The target is an LPD29 domain-containing protein from an unclassified Arthrobacter.

Target sequence: MRYISAKDTAALIRKDLKADFPGIKFSVRTNTYSGGASIDVEWTDGPALSTVEAITNPYQGKAPVDQTDHAATVTGDFDGEAVHYLADHVFARRQISEDTKEALVAELAAALNVSAVETGKSYPTPELVYTACPNYRYDQGTAYEFINAISEARAA

Starting binder: DYIMNKIMYLIIKAMGLNDKELISRVADVRQRYLAGGDEEEILAELEDIKVEVKRKEAEKAAQ

Computed backbone of the complex, before any changes:
Amino acid sequence: MRYISAKDTAALIRKDLKADFPGIKFSVRTNTYSGGASIDVEWTDGPALSTVEAITNPYQGKAPVDQTDHAATVTGDFDGEAVHYLADHVFARRQISEDTKEALVAELAAALNVSAVETGKSYPTPELVYTACPNYRYDQGTAYEFINAISEARAA
Amino acid sequence: DYIMNKIMYLIIKAMGLNDKELISRVADVRQRYLAGGDEEEILAELEDIKVEVKRKEAEKAAQ
Repeated sequence: MRYISAKDTAALIRKDLKADFPGIKFSVRTNTYSGGASIDVEWTDGPALSTVEAITNPYQGKAPVDQTDHAATVTGDFDGEAVHYLADHVFARRQISEDTKEALVAELAAALNVSAVETGKSYPTPELVYTACPNYRYDQGTAYEFINAISEARAA
Repeated sequence: DYIMNKIMYLIIKAMGLNDKELISRVADVRQRYLAGGDEEEILAELEDIKVEVKRKEAEKAAQ
């Protein structure tokens, strides 16, 4: 069984992401800890989280075991060869730029027929939410969660 | 408030589709609700919008 180090796994991820998204800047960082390693993949705007996860998920060296707090080693694939990727976890994190947040806040404020002036921030303030939805309950999420959901759906 | 929660859900979905017609349609329903419009008519319109949102999401997923 061929073992692929966390560092080499990160290099493969960078290559795949560059091939699929040549105009997007990805940060691919390896984190080493006692008994393991993980990889963090970060980018801003650009492709949807789900799209990137379809590329990075196959590189995860462990998978959770149902109803336990343990993760089991999984066999991966590299060019048809069975391998073990030594990155236990690969985390994909999509960020939203301040410009995108501001634009979506303005769109949401317009749709809700409220002023965007008081938002001055990356997302609607609680006052904007309460003005637009007087009986709003927290189970609908925060205003930031609304902006993130919209951005992700548009990128998908 | 069940109706307002449904309205907020549909605004987010319509904006995610970037569909100006659906956004305007949900926004109009919201204004009628806040003005004391008939709740049965409002719920029926929201259900029609939900069906259209689901149809457009399915179309997008098939691309």

All structures and outcomes described here are computed predictions, and no affinity has been measured.

If M4Q and K60Q are made, the binder is predicted to bind better. Gln4, in its first helix, rests against target Cys133 as methionine did, while Gln60, in the third, gives up a hydrogen bond to the backbone of target Ala153. These contacts do not explain the gain. The mutant becomes the parent, the best design so far and the basis for further substitutions.

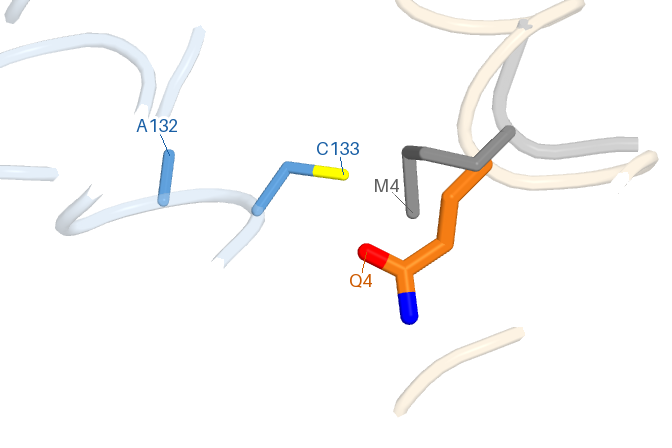
M4Q beside target Ala132 and Cys133, with the old side chain gray, the new one orange and target residues blue. In every panel, a dashed line is a polar contact in that particular model; the text goes by what most predictions agree on, which may be fewer bonds.

With N18E and A27R, the binder likely ranks far below the parent. Loop residue Asn18 lies against target Arg154, and Ala27, in the second helix, grazes target Ala111. Glutamate might complement Arg154, but arginine may be too bulky at position 27. The mutant cannot be placed reliably on the target, so neither idea can be checked.

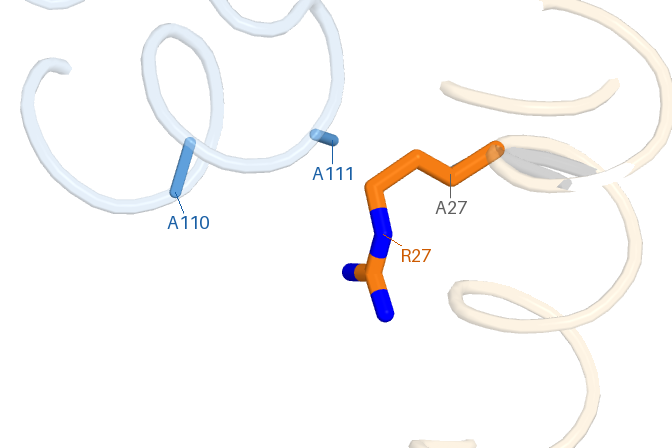
A27R near target Ala110 and Ala111, overlaid on the parent's pose.

Introduced together, I12V and M15E severely compromise predicted affinity. In the parent's first helix, Ile12 meets target Phe146 and Ile150, and Met15 meets Glu107, Leu108 and Ile150. No dependable complex emerges. Valine offers less nonpolar surface, and glutamate would bring charge to a largely oily patch beside an acidic residue.

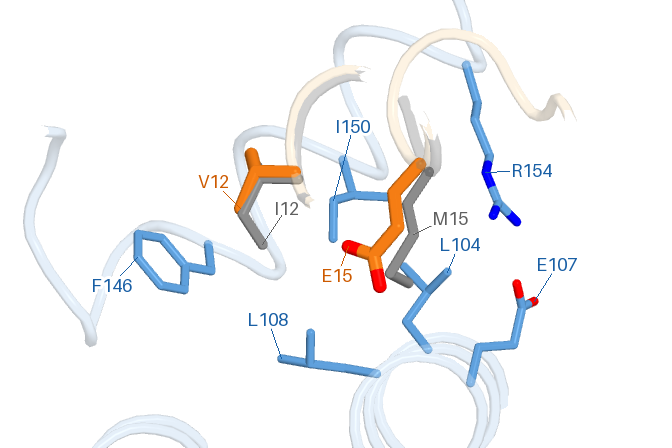
M15E and I12V near target Glu107, Leu108, Phe146 and Ile150, overlaid on the parent's pose.

The G16W/R30I mutant should bind much less tightly than the parent. Gly16 skims target Ile150, Ala153 and Arg154, where tryptophan may find little room. Arg30, in the second helix, hydrogen-bonds to the backbone of target Leu112 and Ala132, which an isoleucine side chain cannot do. The mutant's placement is uncertain.

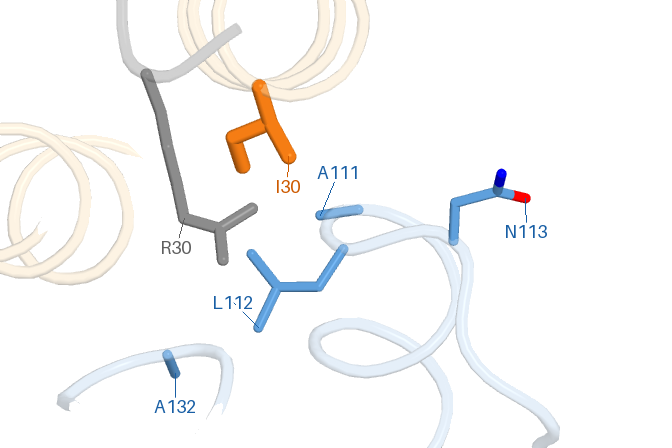
R30I near target Leu112 and Ala132.

The N5F/G16D form is expected to grip far less tightly, and its binding mode is unresolved. Asn5, in the first helix, brushes target Cys133, Tyr136, Arg137 and Gln140. Phenylalanine would add bulk there, while aspartate might crowd the space beside Gly16 despite the favorable charge of target Arg154.

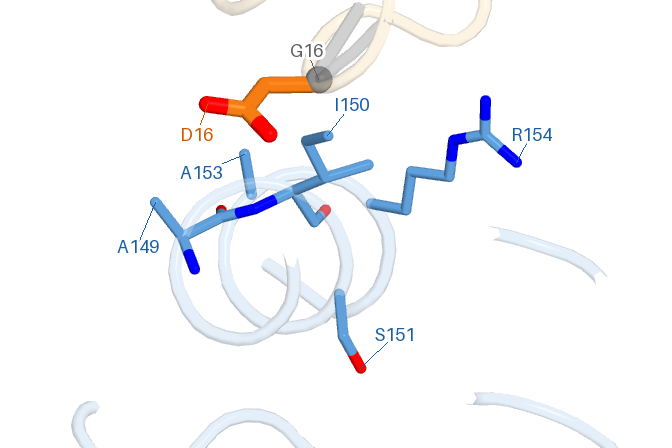
G16D near target Ile150, Ala153 and Arg154, overlaid on the parent's pose.

If I11S and R30Q are made, predicted binding is much worse. Ser11, like isoleucine, only grazes target Leu108, Ala111 and Leu112. Gln30 keeps the hydrogen bond to Leu112 but loses that to Ala132, perhaps because its shorter amide bridges less well than a guanidinium group. The binder shifts, and its Met8 leaves target Phe146.

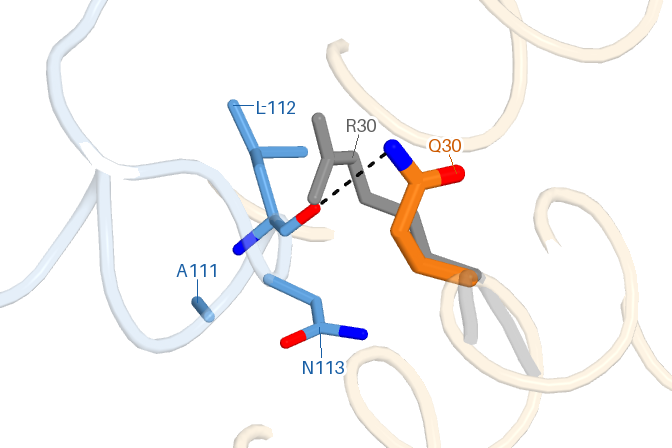
R30Q near target Ala111, Leu112 and Asn113, with the parent overlaid on the new pose.

With I23Y and R30M, the binder likely falls well below the parent, and no credible arrangement is found. Tyrosine enlarges a second-helix residue that just reaches target Ala111. Methionine mimics the flexible stem of Arg30 but lacks its hydrogen-bond donors, suggesting that the stem alone is insufficient.

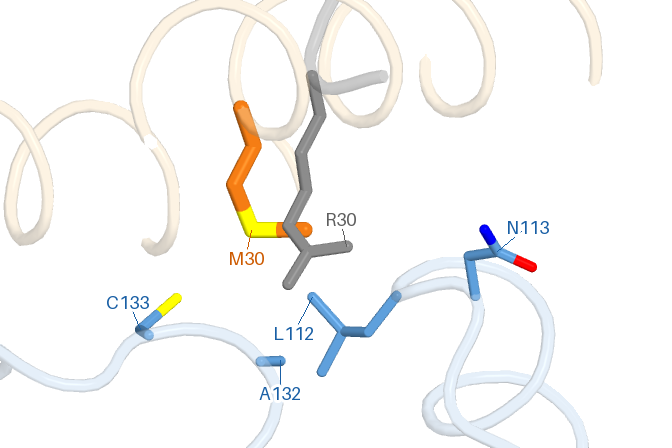
R30M near target Leu112 and Ala132.

M15Q and G16S together give a sharply reduced predicted affinity, with no trustworthy pose. Glutamine is about as long as methionine, but its polar tip may suit target Leu108 and Ile150 poorly. Serine adds a side chain near target Arg154 where glycine has none. Either could be responsible.

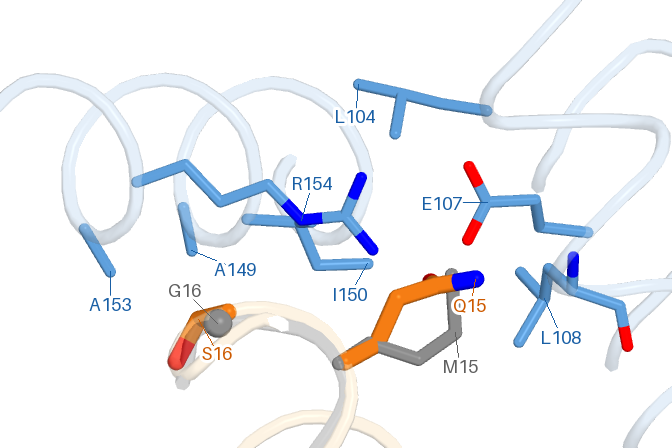
M15Q and G16S near target Leu108, Ile150 and Arg154, overlaid on the parent's pose.

The Q4M/R30Y mutant should bind far more weakly than the parent. Tyr30 still leans on target Leu112 but forms neither of arginine's hydrogen bonds. The binder moves, Met4 finds no lasting partner in place of target Cys133, and Met8 loses target Phe146. A new bond from binder Gln31 to the Leu112 backbone apparently fails to compensate.

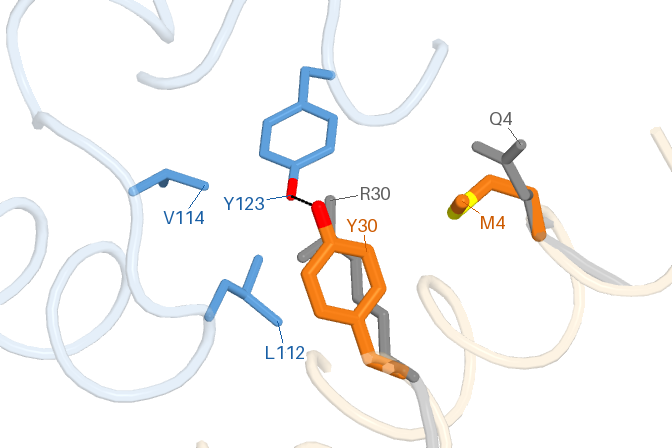
R30Y and Q4M with target Leu112, Val114 and Tyr123, and the parent overlaid on the new pose.

The A27L/R30K form has a much weaker predicted grip and no well-defined position. Leucine adds bulk beside target Ala111. Lysine preserves the charge of Arg30, but its compact amino group may not span the backbone of target Leu112 and Ala132.

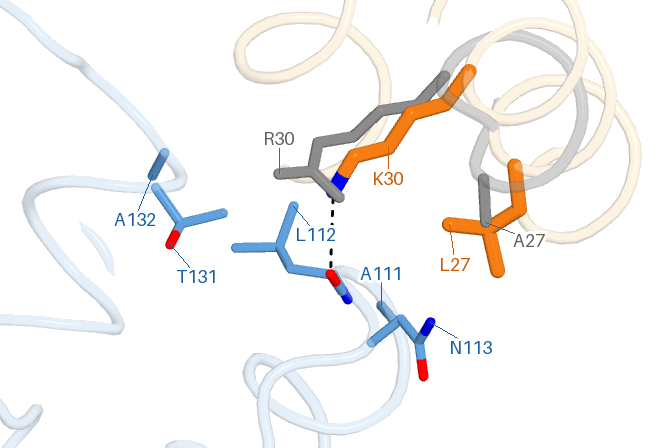
R30K and A27L near target Ala111, Leu112 and Ala132.

If Y9R and M15H are made, the binder is expected to bind far worse. Its orientation is left in doubt. Tyr9, in the first helix, has no persistent target contact in this parent, so suspicion falls on His15, whose rigid, polar ring may fit target Leu108 and Ile150 less well than methionine.

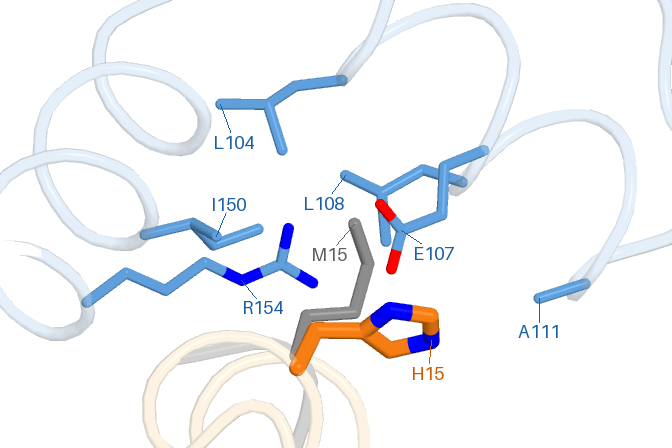
M15H near target Glu107, Leu108 and Ile150.

With Q4M and I12K, the binder likely ranks above the parent. Met4 retains the contact with target Cys133. Lys12 gives up target Ile150 but stays against Phe146 and hydrogen-bonds to the Gln140 backbone, plausibly using its hydrocarbon stem for the ring and its amino tip for the bond. Binder Asn5 gains bonds to the backbone of target Asn135 and Arg137, and Met8 reaches target Val129. Neither substitution can be credited alone, and both pass into the new parent.

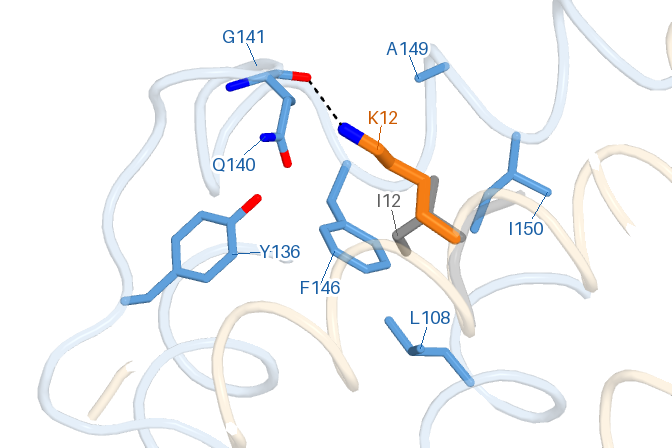
I12K near target Gln140, Phe146 and Ile150.

Introduced into this parent, D28E and R30Y greatly lower predicted affinity. Neither acid at position 28 engages the target steadily, and Tyr30 keeps none of arginine's contacts. The binder is displaced, Met4 leaves target Cys133, and Asn5 loses its bonds to the target backbone. Losing Arg30 thus seems to unsettle the neighboring helix too.

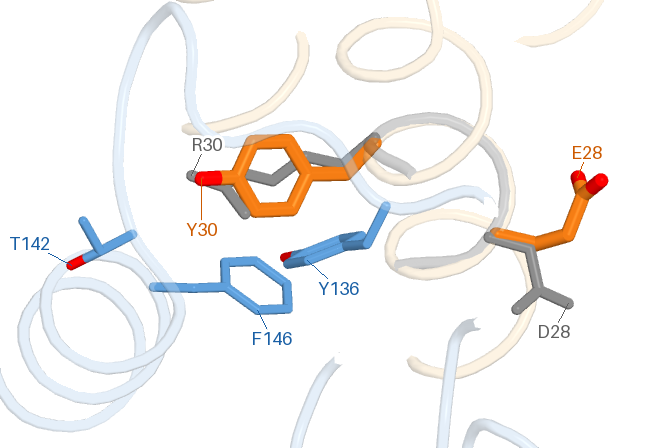
R30Y and D28E with target Tyr136, Thr142 and Phe146, and the parent overlaid on the new pose.

The I11V/R30Q mutant should hold the target much less tightly. Ile11 now sits against target Leu112, which the smaller valine only brushes. Gln30 bonds to target Ala132 this time but loses Leu112, again failing to bridge them. As the binder shifts, Asn5 loses its bonds and Met8 parts from Ala132.

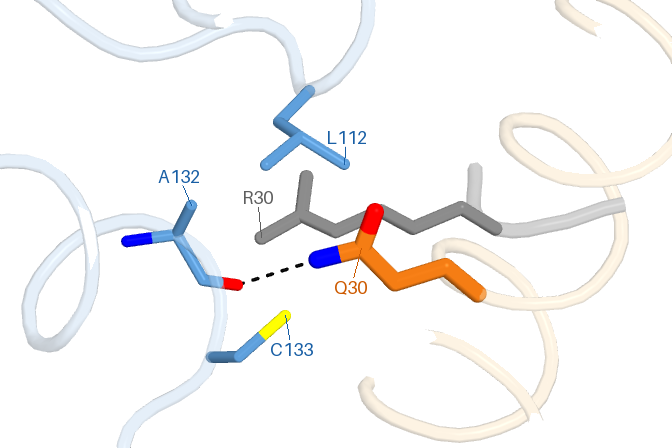
R30Q near target Leu112, Ala132 and Cys133.

The Y9W/R30L form is modelled as gripping far less tightly, without a convincing pose. Tyr9 now touches target Gln140, and tryptophan enlarges that ring. Leucine removes the donors with which Arg30 holds the target backbone, probably the greater loss.

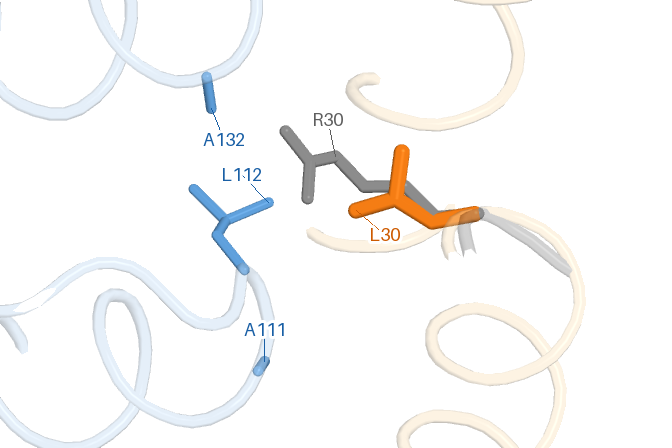
R30L near target Leu112 and Ala132, overlaid on the parent's pose.

If M4L and R30E are made, predicted binding is far poorer and the geometry uncertain. Leucine is a conservative replacement beside target Cys133. Glutamate is the likelier cause, since it would present negative charge to the backbone carbonyls of target Leu112 and Ala132.

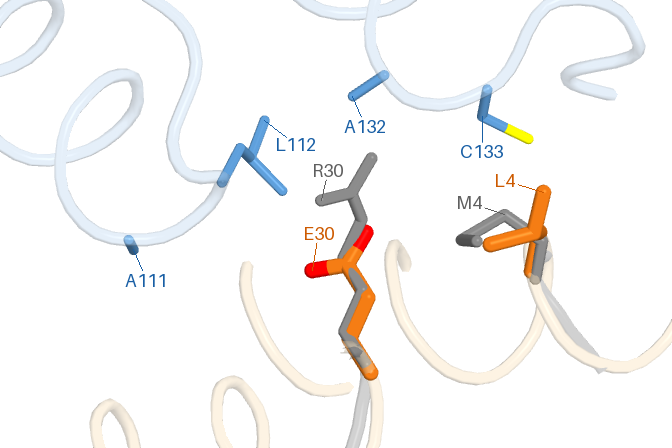
R30E and M4L near target Leu112, Ala132 and Cys133, overlaid on the parent's pose.

With M8H and K12Y, the binder likely ranks far beneath the parent, and cannot be positioned with confidence. Met8 nestles among target Leu112, Val129, Ala132, Cys133, Tyr136 and Phe146, a mostly nonpolar setting that probably disfavors histidine. Tyrosine also removes the amino group with which Lys12 bonds to target Gln140.

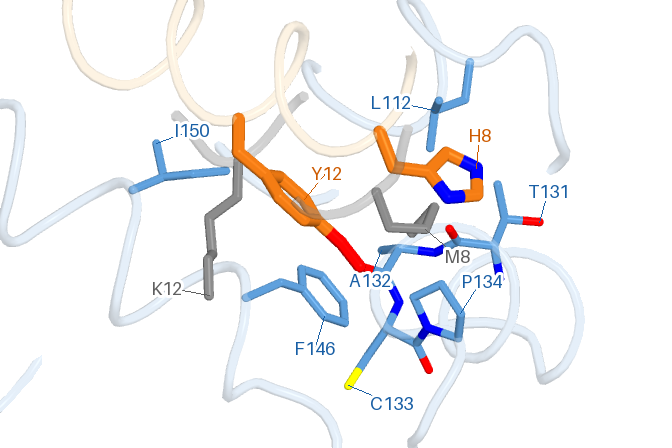
M8H and K12Y near target Leu112, Cys133, Phe146 and Ile150.

K12R and R30K together cause a large fall in predicted affinity. Arg12 lies along target Phe146, Ala149 and Ile150 but loses the bond to Gln140. Lys30 holds target Leu112 without Ala132. Binder Asn5 loses its bonds, and Met8 leaves target Val129. Charge is unchanged, so side-chain shape and hydrogen-bond geometry appear to matter.

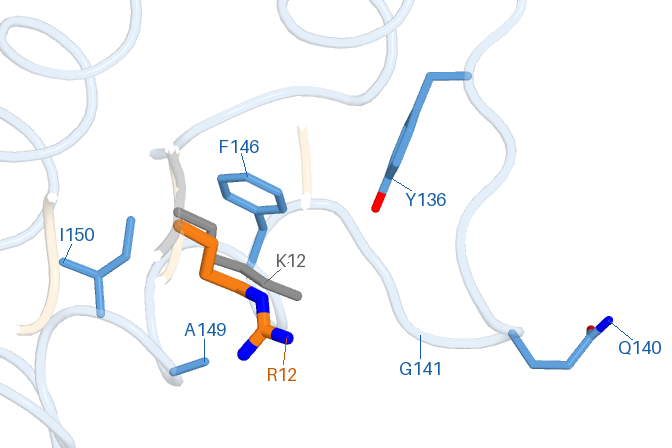
K12R near target Gln140, Phe146, Ala149 and Ile150.

The N5F/I11S mutant should bind much more weakly, and its pose is unreliable. Phenylalanine cannot reproduce the side-chain hydrogen bonding of Asn5 to the target loop at Asn135 and Arg137, and serine removes nonpolar surface from beside target Leu112.

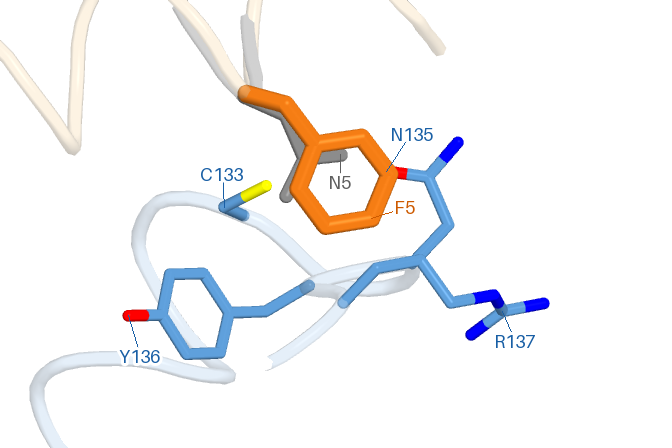
N5F near target Asn135, Tyr136 and Arg137, overlaid on the parent's pose.

The best design overall is the Q4M/I12K mutant, which is predicted to bind far better than the starting binder and has a confidently modelled interface. With Met4 restored, it differs from the start only by I12K and K60Q.

Final binder: DYIMNKIMYLIKKAMGLNDKELISRVADVRQRYLAGGDEEEILAELEDIKVEVKRKEAEQAAQ

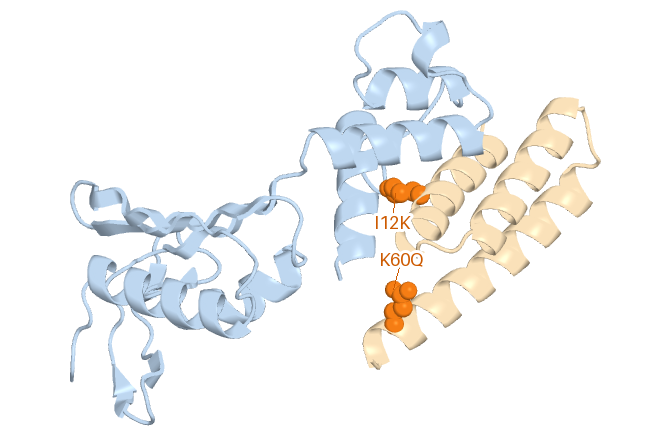
The final complex, with the target pale blue, the binder pale orange and side chains that differ from the start as orange spheres.

The predictions favor a binder that covers the target's nonpolar helical surface and hydrogen-bonds to the backbone around it. Binder Met8 and Met15 supply flexible, nonpolar side chains against target Leu108, Leu112, Phe146 and Ile150, supported by Ile11. Arg30 bridges target Leu112 and Ala132, Lys12 combines contact with Phe146 and a bond to Gln140, and Asn5 holds Asn135 and Arg137. The binder backbone at Met15 and Gly16 bonds to target Arg154. Position 4 accommodates methionine or glutamine, and the Lys60 bond appears dispensable.

Because substitutions come in pairs, individual preferences remain inferences. The most consistent is to keep Arg30, since every mutant lacking it ranks far lower, even with lysine in its place. The predictions also argue against polar residues at binder positions 8 and 15, smaller ones at 11, an aromatic ring at 5, and any side chain at 16.